A binder for this site on the bacterial glutathione-dependent formaldehyde-activating enzyme has to cover a patch of mostly small or aliphatic side chains while satisfying the polar groups among them: an aspartate, a glutamine and exposed backbone.

Target sequence: MKTTEISCLCGTVKVQLTGHPITQFYCHCDDCQATSGGAYIGVAVYPVDAVKIMQGELTTWTLKSLPRQRCAVCGTHVMAEVPGLAQVGIKANLLPKGEFKPDFHLHCRYAVLPVKDDLPHFKDLPASFGGTDGTSNW

Starting minibinder, 81 residues: GKYVIRRYPNAIILNREGRILHIDLIKKKINVYIYGVDEDDEDLEMYKELAEEIKKLSSLEEVFSYLKDYLKKEGLPFTVQ

Predicted starting complex, target first:
């Protein structure tokens, strides 16, 4: 059974992740930009039961439909929840170096910084997530 | 350990001590994922069998009923949360 441990910047919050993520991507949506202060954010998605808070307190608030959690001490944005799907999006910068392997970019319609790489750049979502598979020309 | 079934608006999770069968419903398609179960884990064959049958179902209500019936038939204690 593979386990991965992540922590916030100050070390107060520690989280254990079980197994491999369901999916991994870069998200360019305006919510991710606003909540994390970045042009786009890496996300690794796990089932909710695969995510265990080992220590520390998280502050939770909801932006639109997604509860988001930060370390109560240092403010590191750790995760966003998708309650209807029982999924948690872990902020990929917290993963051990080399473990984040994104498969595509999402919500490129909102991008403030086009990123040229060999990955698919979905304007919104791939069909597997209920989208149209429409892509952006980057 | 004991199996736990948890229901969400568009997902169901079966969990036994970190051995997770995750089922979700997106755009009328049922997806099934197995987490925390290694190649030599005692739950692996059971979870593979469940995943194969669950993919044939068309609603989370059917999945929930199927899981309860399967666990009862196999004599495996469980709770619903």

The binder met the site with four strands and their loops. All structures and outcomes here were computed, with effects on binding inferred from modelled complexes and never measured.

Round 1 changed the binder's Y to F at position 8, A to K at position 11 and I to P at position 26. Y8 had rested on target A86, A11 on target L85, and I26 on target L85 and F129. Predicted affinity fell far below that of the starting design, the first incumbent, and no reliable pose emerged. A charge beside leucine or a proline in a strand could each have been responsible.

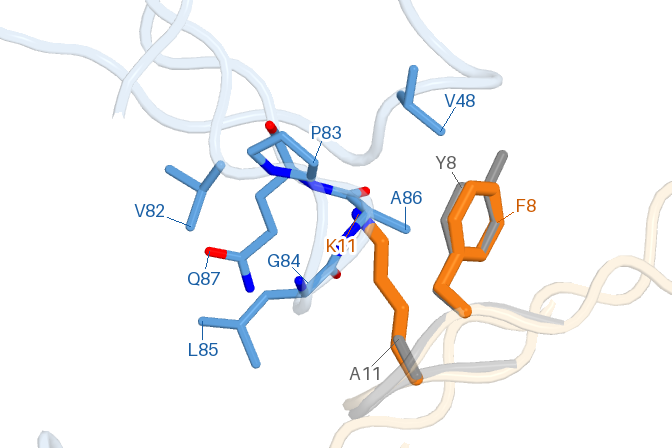
A to K at position 11 and Y to F at position 8, overlaid on the earlier pose near target L85 and A86, with old side chains gray, new ones orange and target residues blue. These views use one predicted model apiece and draw its polar contacts as dashes; a bond that most other predictions lack is treated as absent in the text.

Round 2 substituted I to N at position 20, which lay against target D49 and A50. Predicted affinity was lower. The binder could not be placed with confidence, but asparagine plausibly made a poorer cover for the alanine's methyl group.

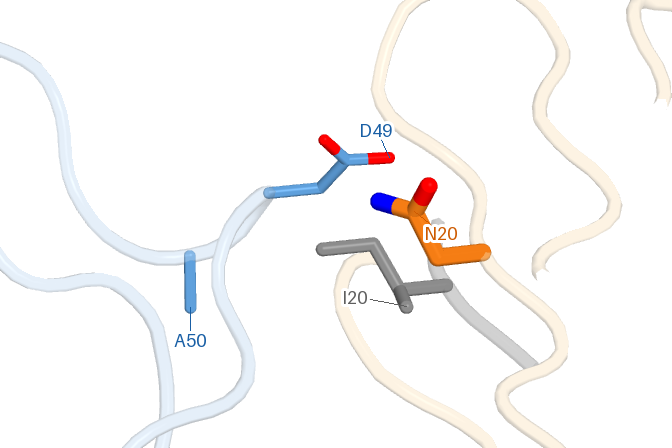
I to N at position 20, beside target D49 and A50.

Round 3 combined P to S at position 9, I to L at position 26 and K to N at position 27. The proline had touched target G84, the isoleucine target L85 and F129, and the lysine target G130. The variant had lower predicted affinity and an uncertain pose, and no single substitution could be blamed.

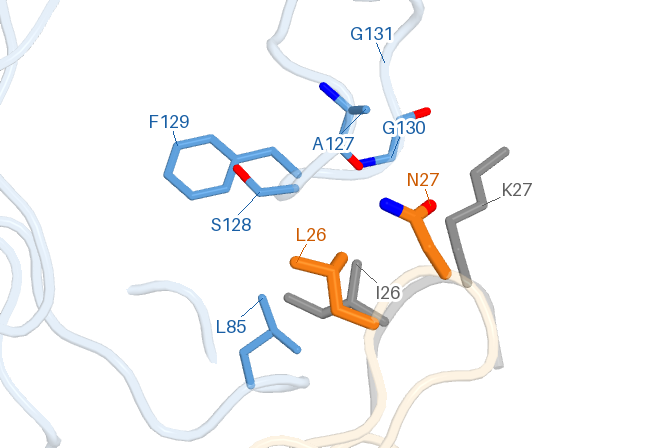
I to L at position 26 and K to N at position 27, overlaid on the earlier pose near target L85, F129 and G130.

In round 4, R to K at position 6 came with N to S at position 10 and S to N at position 65. Binder R6 had formed a salt bridge with target D49, and N10 a backbone-to-backbone hydrogen bond with target G84; S65, in a helix, had no steady partner on the target. Predicted affinity dropped, and the complex was poorly defined. Lysine's shorter reach was one possible cause.

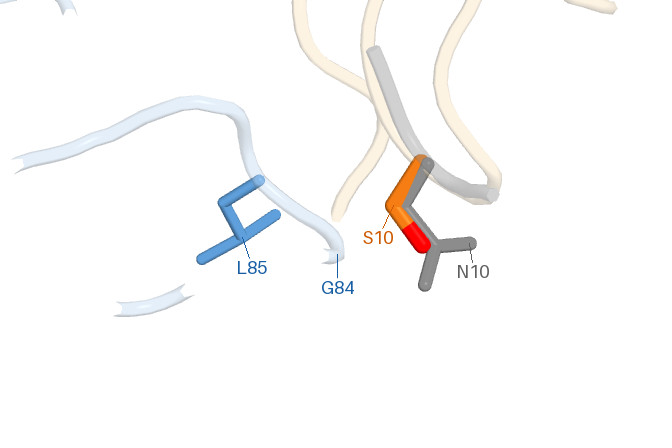
N to S at position 10, near target G84 and L85.

Round 5 tried D to Y at position 38, a loop residue that leaned on target M1 and hydrogen-bonded to its backbone. This lowered predicted affinity. No trustworthy pose showed why, though a bulky ring might not reproduce a small carboxylate's hydrogen bond.

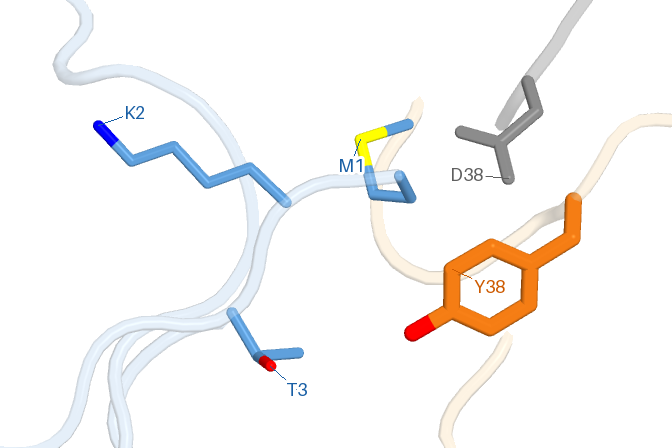
D to Y at position 38, with target M1, K2 and T3.

Round 6 made R to K at position 6, N to L at position 10 and Y to R at position 35. The first two sites had bonded to target D49 and G84, while Y35 covered target I22 and P47. Predicted affinity came out lower, with the placement unresolved. Arginine may have suited those nonpolar neighbours poorly, but it was not tested alone.

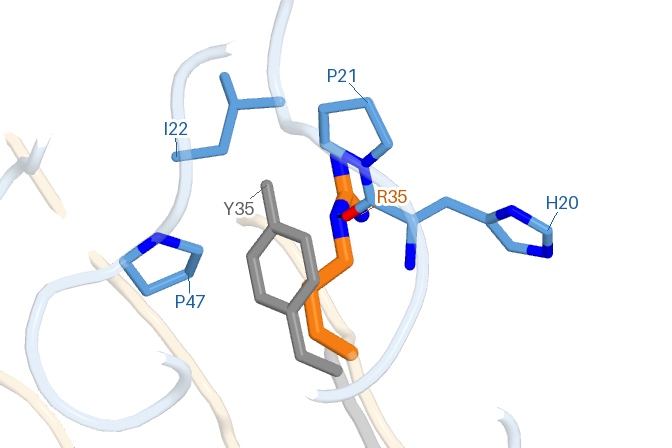
Y to R at position 35, near target I22 and P47.

Round 7 brought R to F at position 6, E to L at position 17 and Y to F at position 33. R6 had paired with target D49, E17 had grazed target M1, and Y33 had sat against target I22. The result was lower predicted affinity and no dependable pose. Each substitution removed a polar group, and their effects could not be separated.

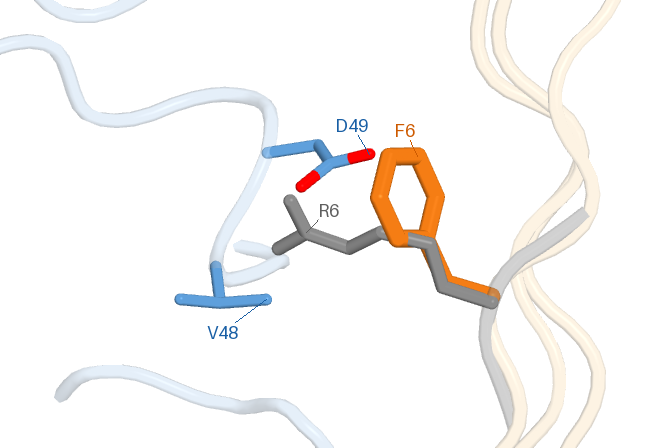
R to F at position 6, overlaid on the earlier pose by target V48 and D49.

Round 8 changed only P to A at position 9, in the loop touching target G84. Predicted affinity declined. The new contacts were uncertain; proline may have helped shape the loop for the neighbouring backbone hydrogen bond.

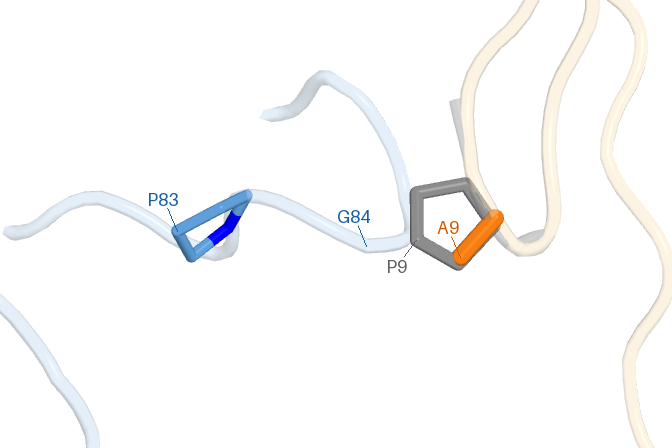
P to A at position 9, beside target P83 and G84.

Round 9 substituted E to S at position 17, a loop site that only brushed target M1. Predicted affinity was lower and the pose unsettled. So marginal a contact did not explain the loss.

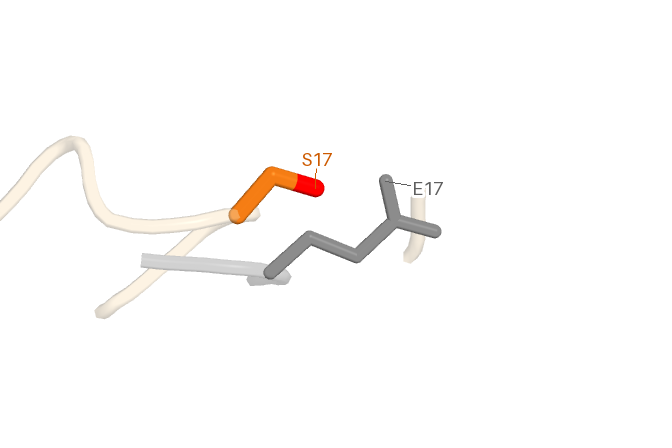
E to S at position 17, with no target residue near enough to draw.

Round 10 tested R to I at position 6, the salt-bridge partner of target D49. Predicted affinity fell sharply, leaving no credible pose. Losing the charge pair probably contributed, although the milder drop in round 7, which also removed it, suggested that other factors mattered too.

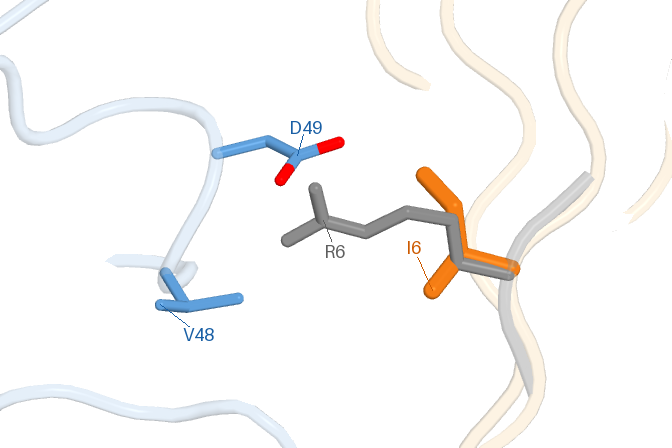
R to I at position 6, overlaid on the earlier pose by target V48 and D49.

Round 11 joined P to N at position 9, I to N at position 26 and K to T at position 27. P9 had met target G84, I26 target L85 and F129, and K27 target G130. Predicted affinity was essentially unchanged, and the starting design remained the incumbent. Binder N9 scarcely reached target G84 and N26 retained only target L85, but T27 touched target F129 and G130. Binder Y35 also gained contact with target G19 and a hydrogen bond to the backbone of target H20. Gains may have offset losses; in this combination, at least, proline was dispensable.

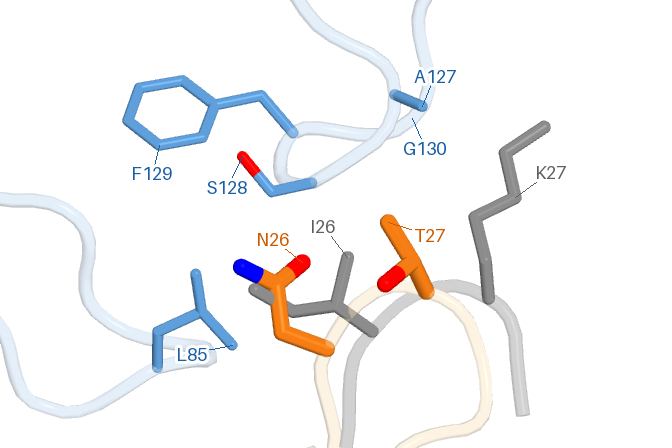
I to N at position 26 and K to T at position 27, near target L85, F129 and G130.

Round 12 made Y to A at position 8, I to L at position 20 and D to A at position 38. Y8 had contacted target A86, I20 target D49 and A50, and D38 target M1. Predicted affinity went down, and the binder had no clear placement. Either truncation, or leucine's different branching, could have been the cause.

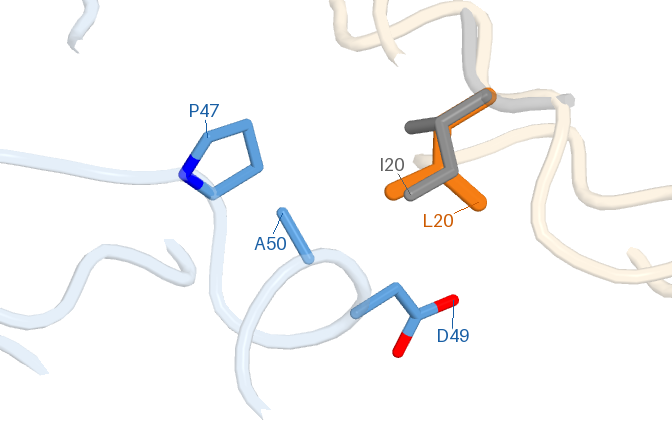
I to L at position 20, overlaid on the earlier pose near target P47, D49 and A50.

Round 13 tried Y to W at position 33, which rested on target I22. The substitution gave lower predicted affinity. Without a reliable pose, a poor fit of the larger indole remained only a guess.

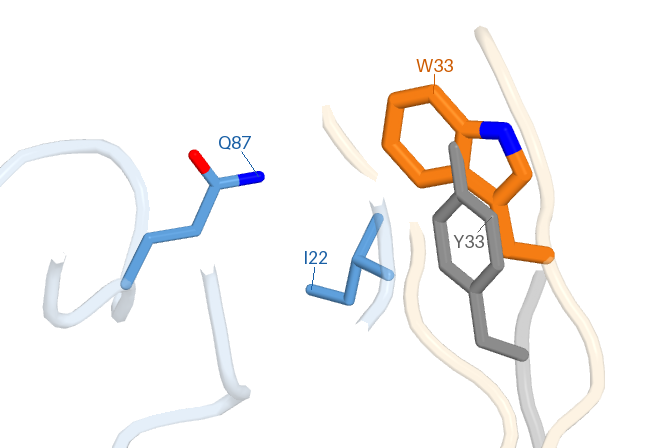
Y to W at position 33, with target I22 and Q87.

Round 14 tried Y to V at position 35, whose ring lay on target I22 and P47. Predicted affinity was far higher, and the variant became the incumbent. V35 kept the contact with target P47 but gave up target I22, while binder D38 stopped packing against target M1. These lost contacts did not explain the gain. Valine's preference for strands, or an easier fit beside the proline, may have helped the sheet settle.

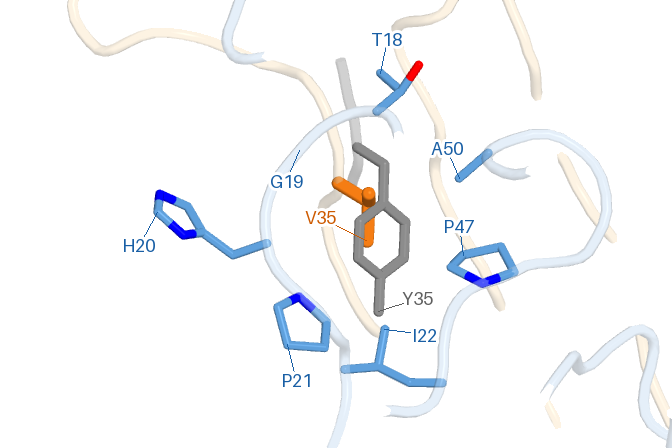
Y to V at position 35, near target G19, H20, I22 and P47.

Round 15 added to the V35 design N to G at position 10, K to G at position 27 and G to L at position 36. N10 and K27 had hydrogen-bonded to the backbones of target G84 and G130, respectively, and G36 had skimmed target M1, T18 and G19. Predicted affinity was much lower, with no convincing pose. The new glycines might have loosened their loops, or leucine might have lacked room.

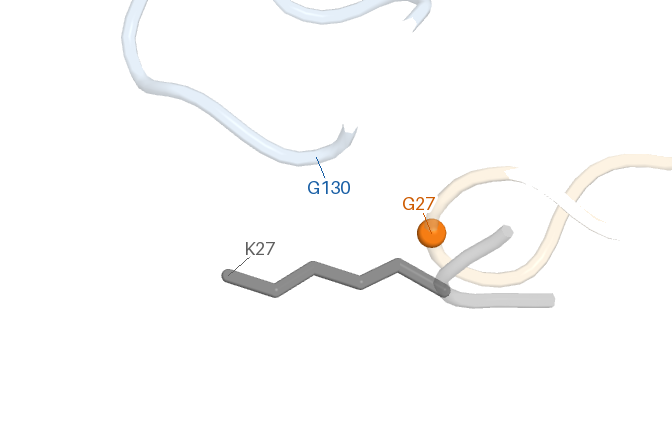
K to G at position 27, overlaid on the earlier pose beside target G130.

Round 16 substituted I to Y at position 20, which in the incumbent nestled against target P47, D49 and A50. A steep fall in predicted affinity followed, and the pose was indeterminate. Together with the asparagine result, this suggested a need for a side chain both nonpolar and compact.

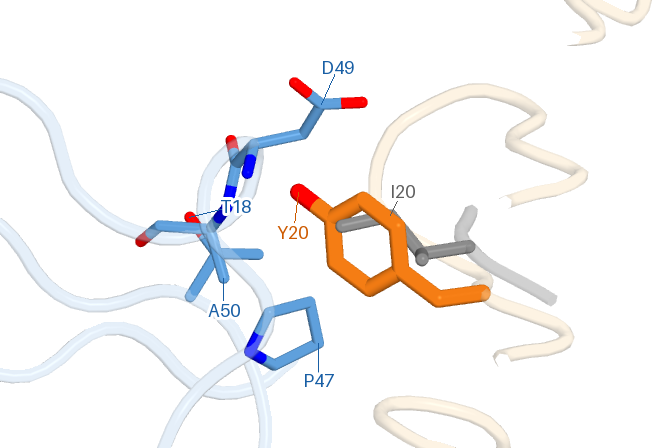
I to Y at position 20, with target T18, P47, D49 and A50.

Round 17 combined I to V at position 20, H to Q at position 22 and Y to R at position 33. I20 had covered target P47, D49 and A50, and Y33 target I22. H22 had touched target P47 and A86 and hydrogen-bonded to the backbone of target L85. Predicted affinity ended far below the incumbent's. No firm pose was found, but losing two rings and a methyl group may have eroded the central packing.

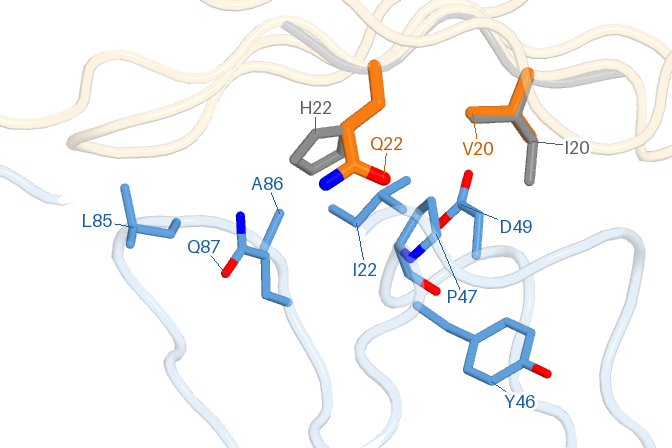
H to Q at position 22 and I to V at position 20, overlaid on the earlier pose near target P47, D49, L85 and A86.

Round 18 combined N to K at position 10, G to E at position 18 and H to Y at position 22. N10 had bonded to the backbone of target G84, and G18 had lightly brushed target M1 and T18. H22 had engaged target P47, A86 and the L85 backbone. Predicted affinity rose, and all three substitutions joined V35 in the new incumbent.

K10 preserved the backbone bond and added packing against target L85. E18 lay against target M1, hydrogen-bonded to target T18 and formed a salt bridge with target K52. Y22 kept the histidine's contacts, reached target I22 and Q87, and hydrogen-bonded to the latter, while binder I13 lost touch with target A86. Longer side chains apparently reached unused partners, though the credit could not be divided among them.

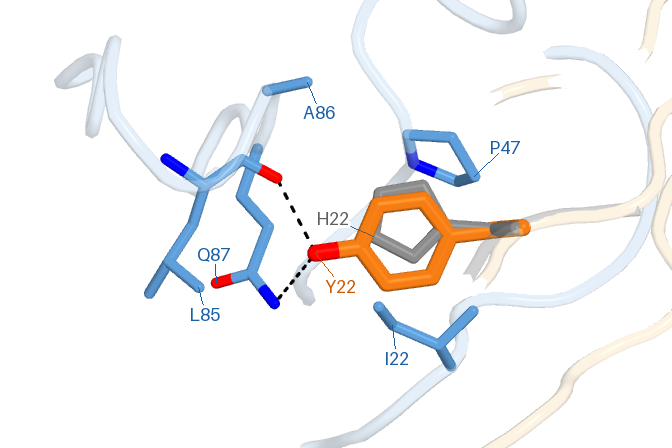
H to Y at position 22, among target I22, P47, L85, A86 and Q87.

Round 19 changed Y to F at position 22, where tyrosine touched target I22, P47, A86 and Q87 and hydrogen-bonded to Q87 and the L85 backbone. Predicted affinity was lower, so tyrosine stayed. Phenylalanine kept the ring's packing but made neither hydrogen bond, and binder I26 came away from target L85. The hydroxyl therefore appeared to supply anchoring that the ring alone could not.

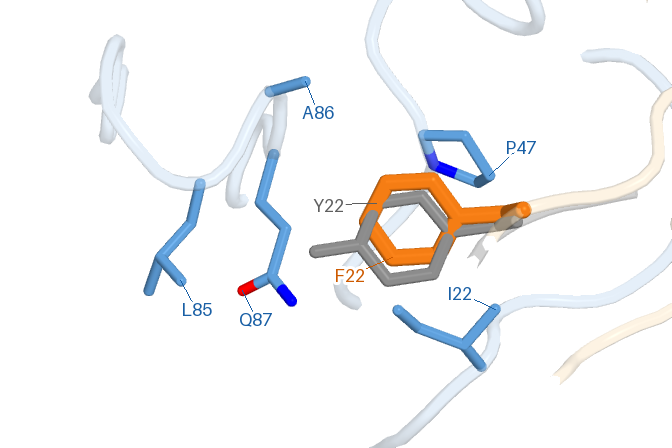
Y to F at position 22, among target I22, P47, L85, A86 and Q87.

The best design overall came from round 18, with predicted affinity far higher than the start's and a confidently modelled interface. It carried N to K at position 10, G to E at position 18, H to Y at position 22 and Y to V at position 35.

Final sequence: GKYVIRRYPKAIILNREERILYIDLIKKKINVYIVGVDEDDEDLEMYKELAEEIKKLSSLEEVFSYLKDYLKKEGLPFTVQ

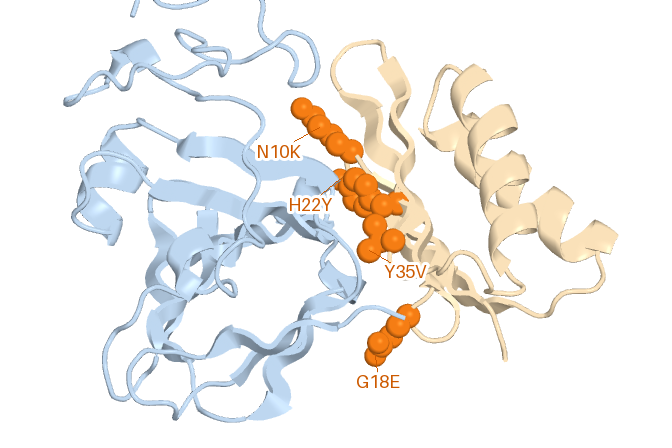
The whole final complex, with the target pale blue, the binder pale orange and side chains that differ from the start as orange spheres.

The predictions favored a closely fitted centre around target P47: isoleucine at binder position 20, a small branched valine at 35, and tyrosine at 22, its hydroxyl serving target Q87 and the L85 backbone. Around that centre they favored arginine at 6 for target D49, tyrosine at 33 for target I22, and aspartate at 38 for target M1. Position 10 supplied a backbone bond to target G84, with proline preferred to alanine beside it at 9. Lysine at 10 and glutamate at 18, reaching target L85 and K52, were supported only as part of a group, and positions 26 and 27 accepted smaller polar residues in one combination. The predictions argued against a polar or aromatic residue at 20, bulkier rings at 33 or 38, removing the positive charge at 6, and stripping the hydroxyl from 22.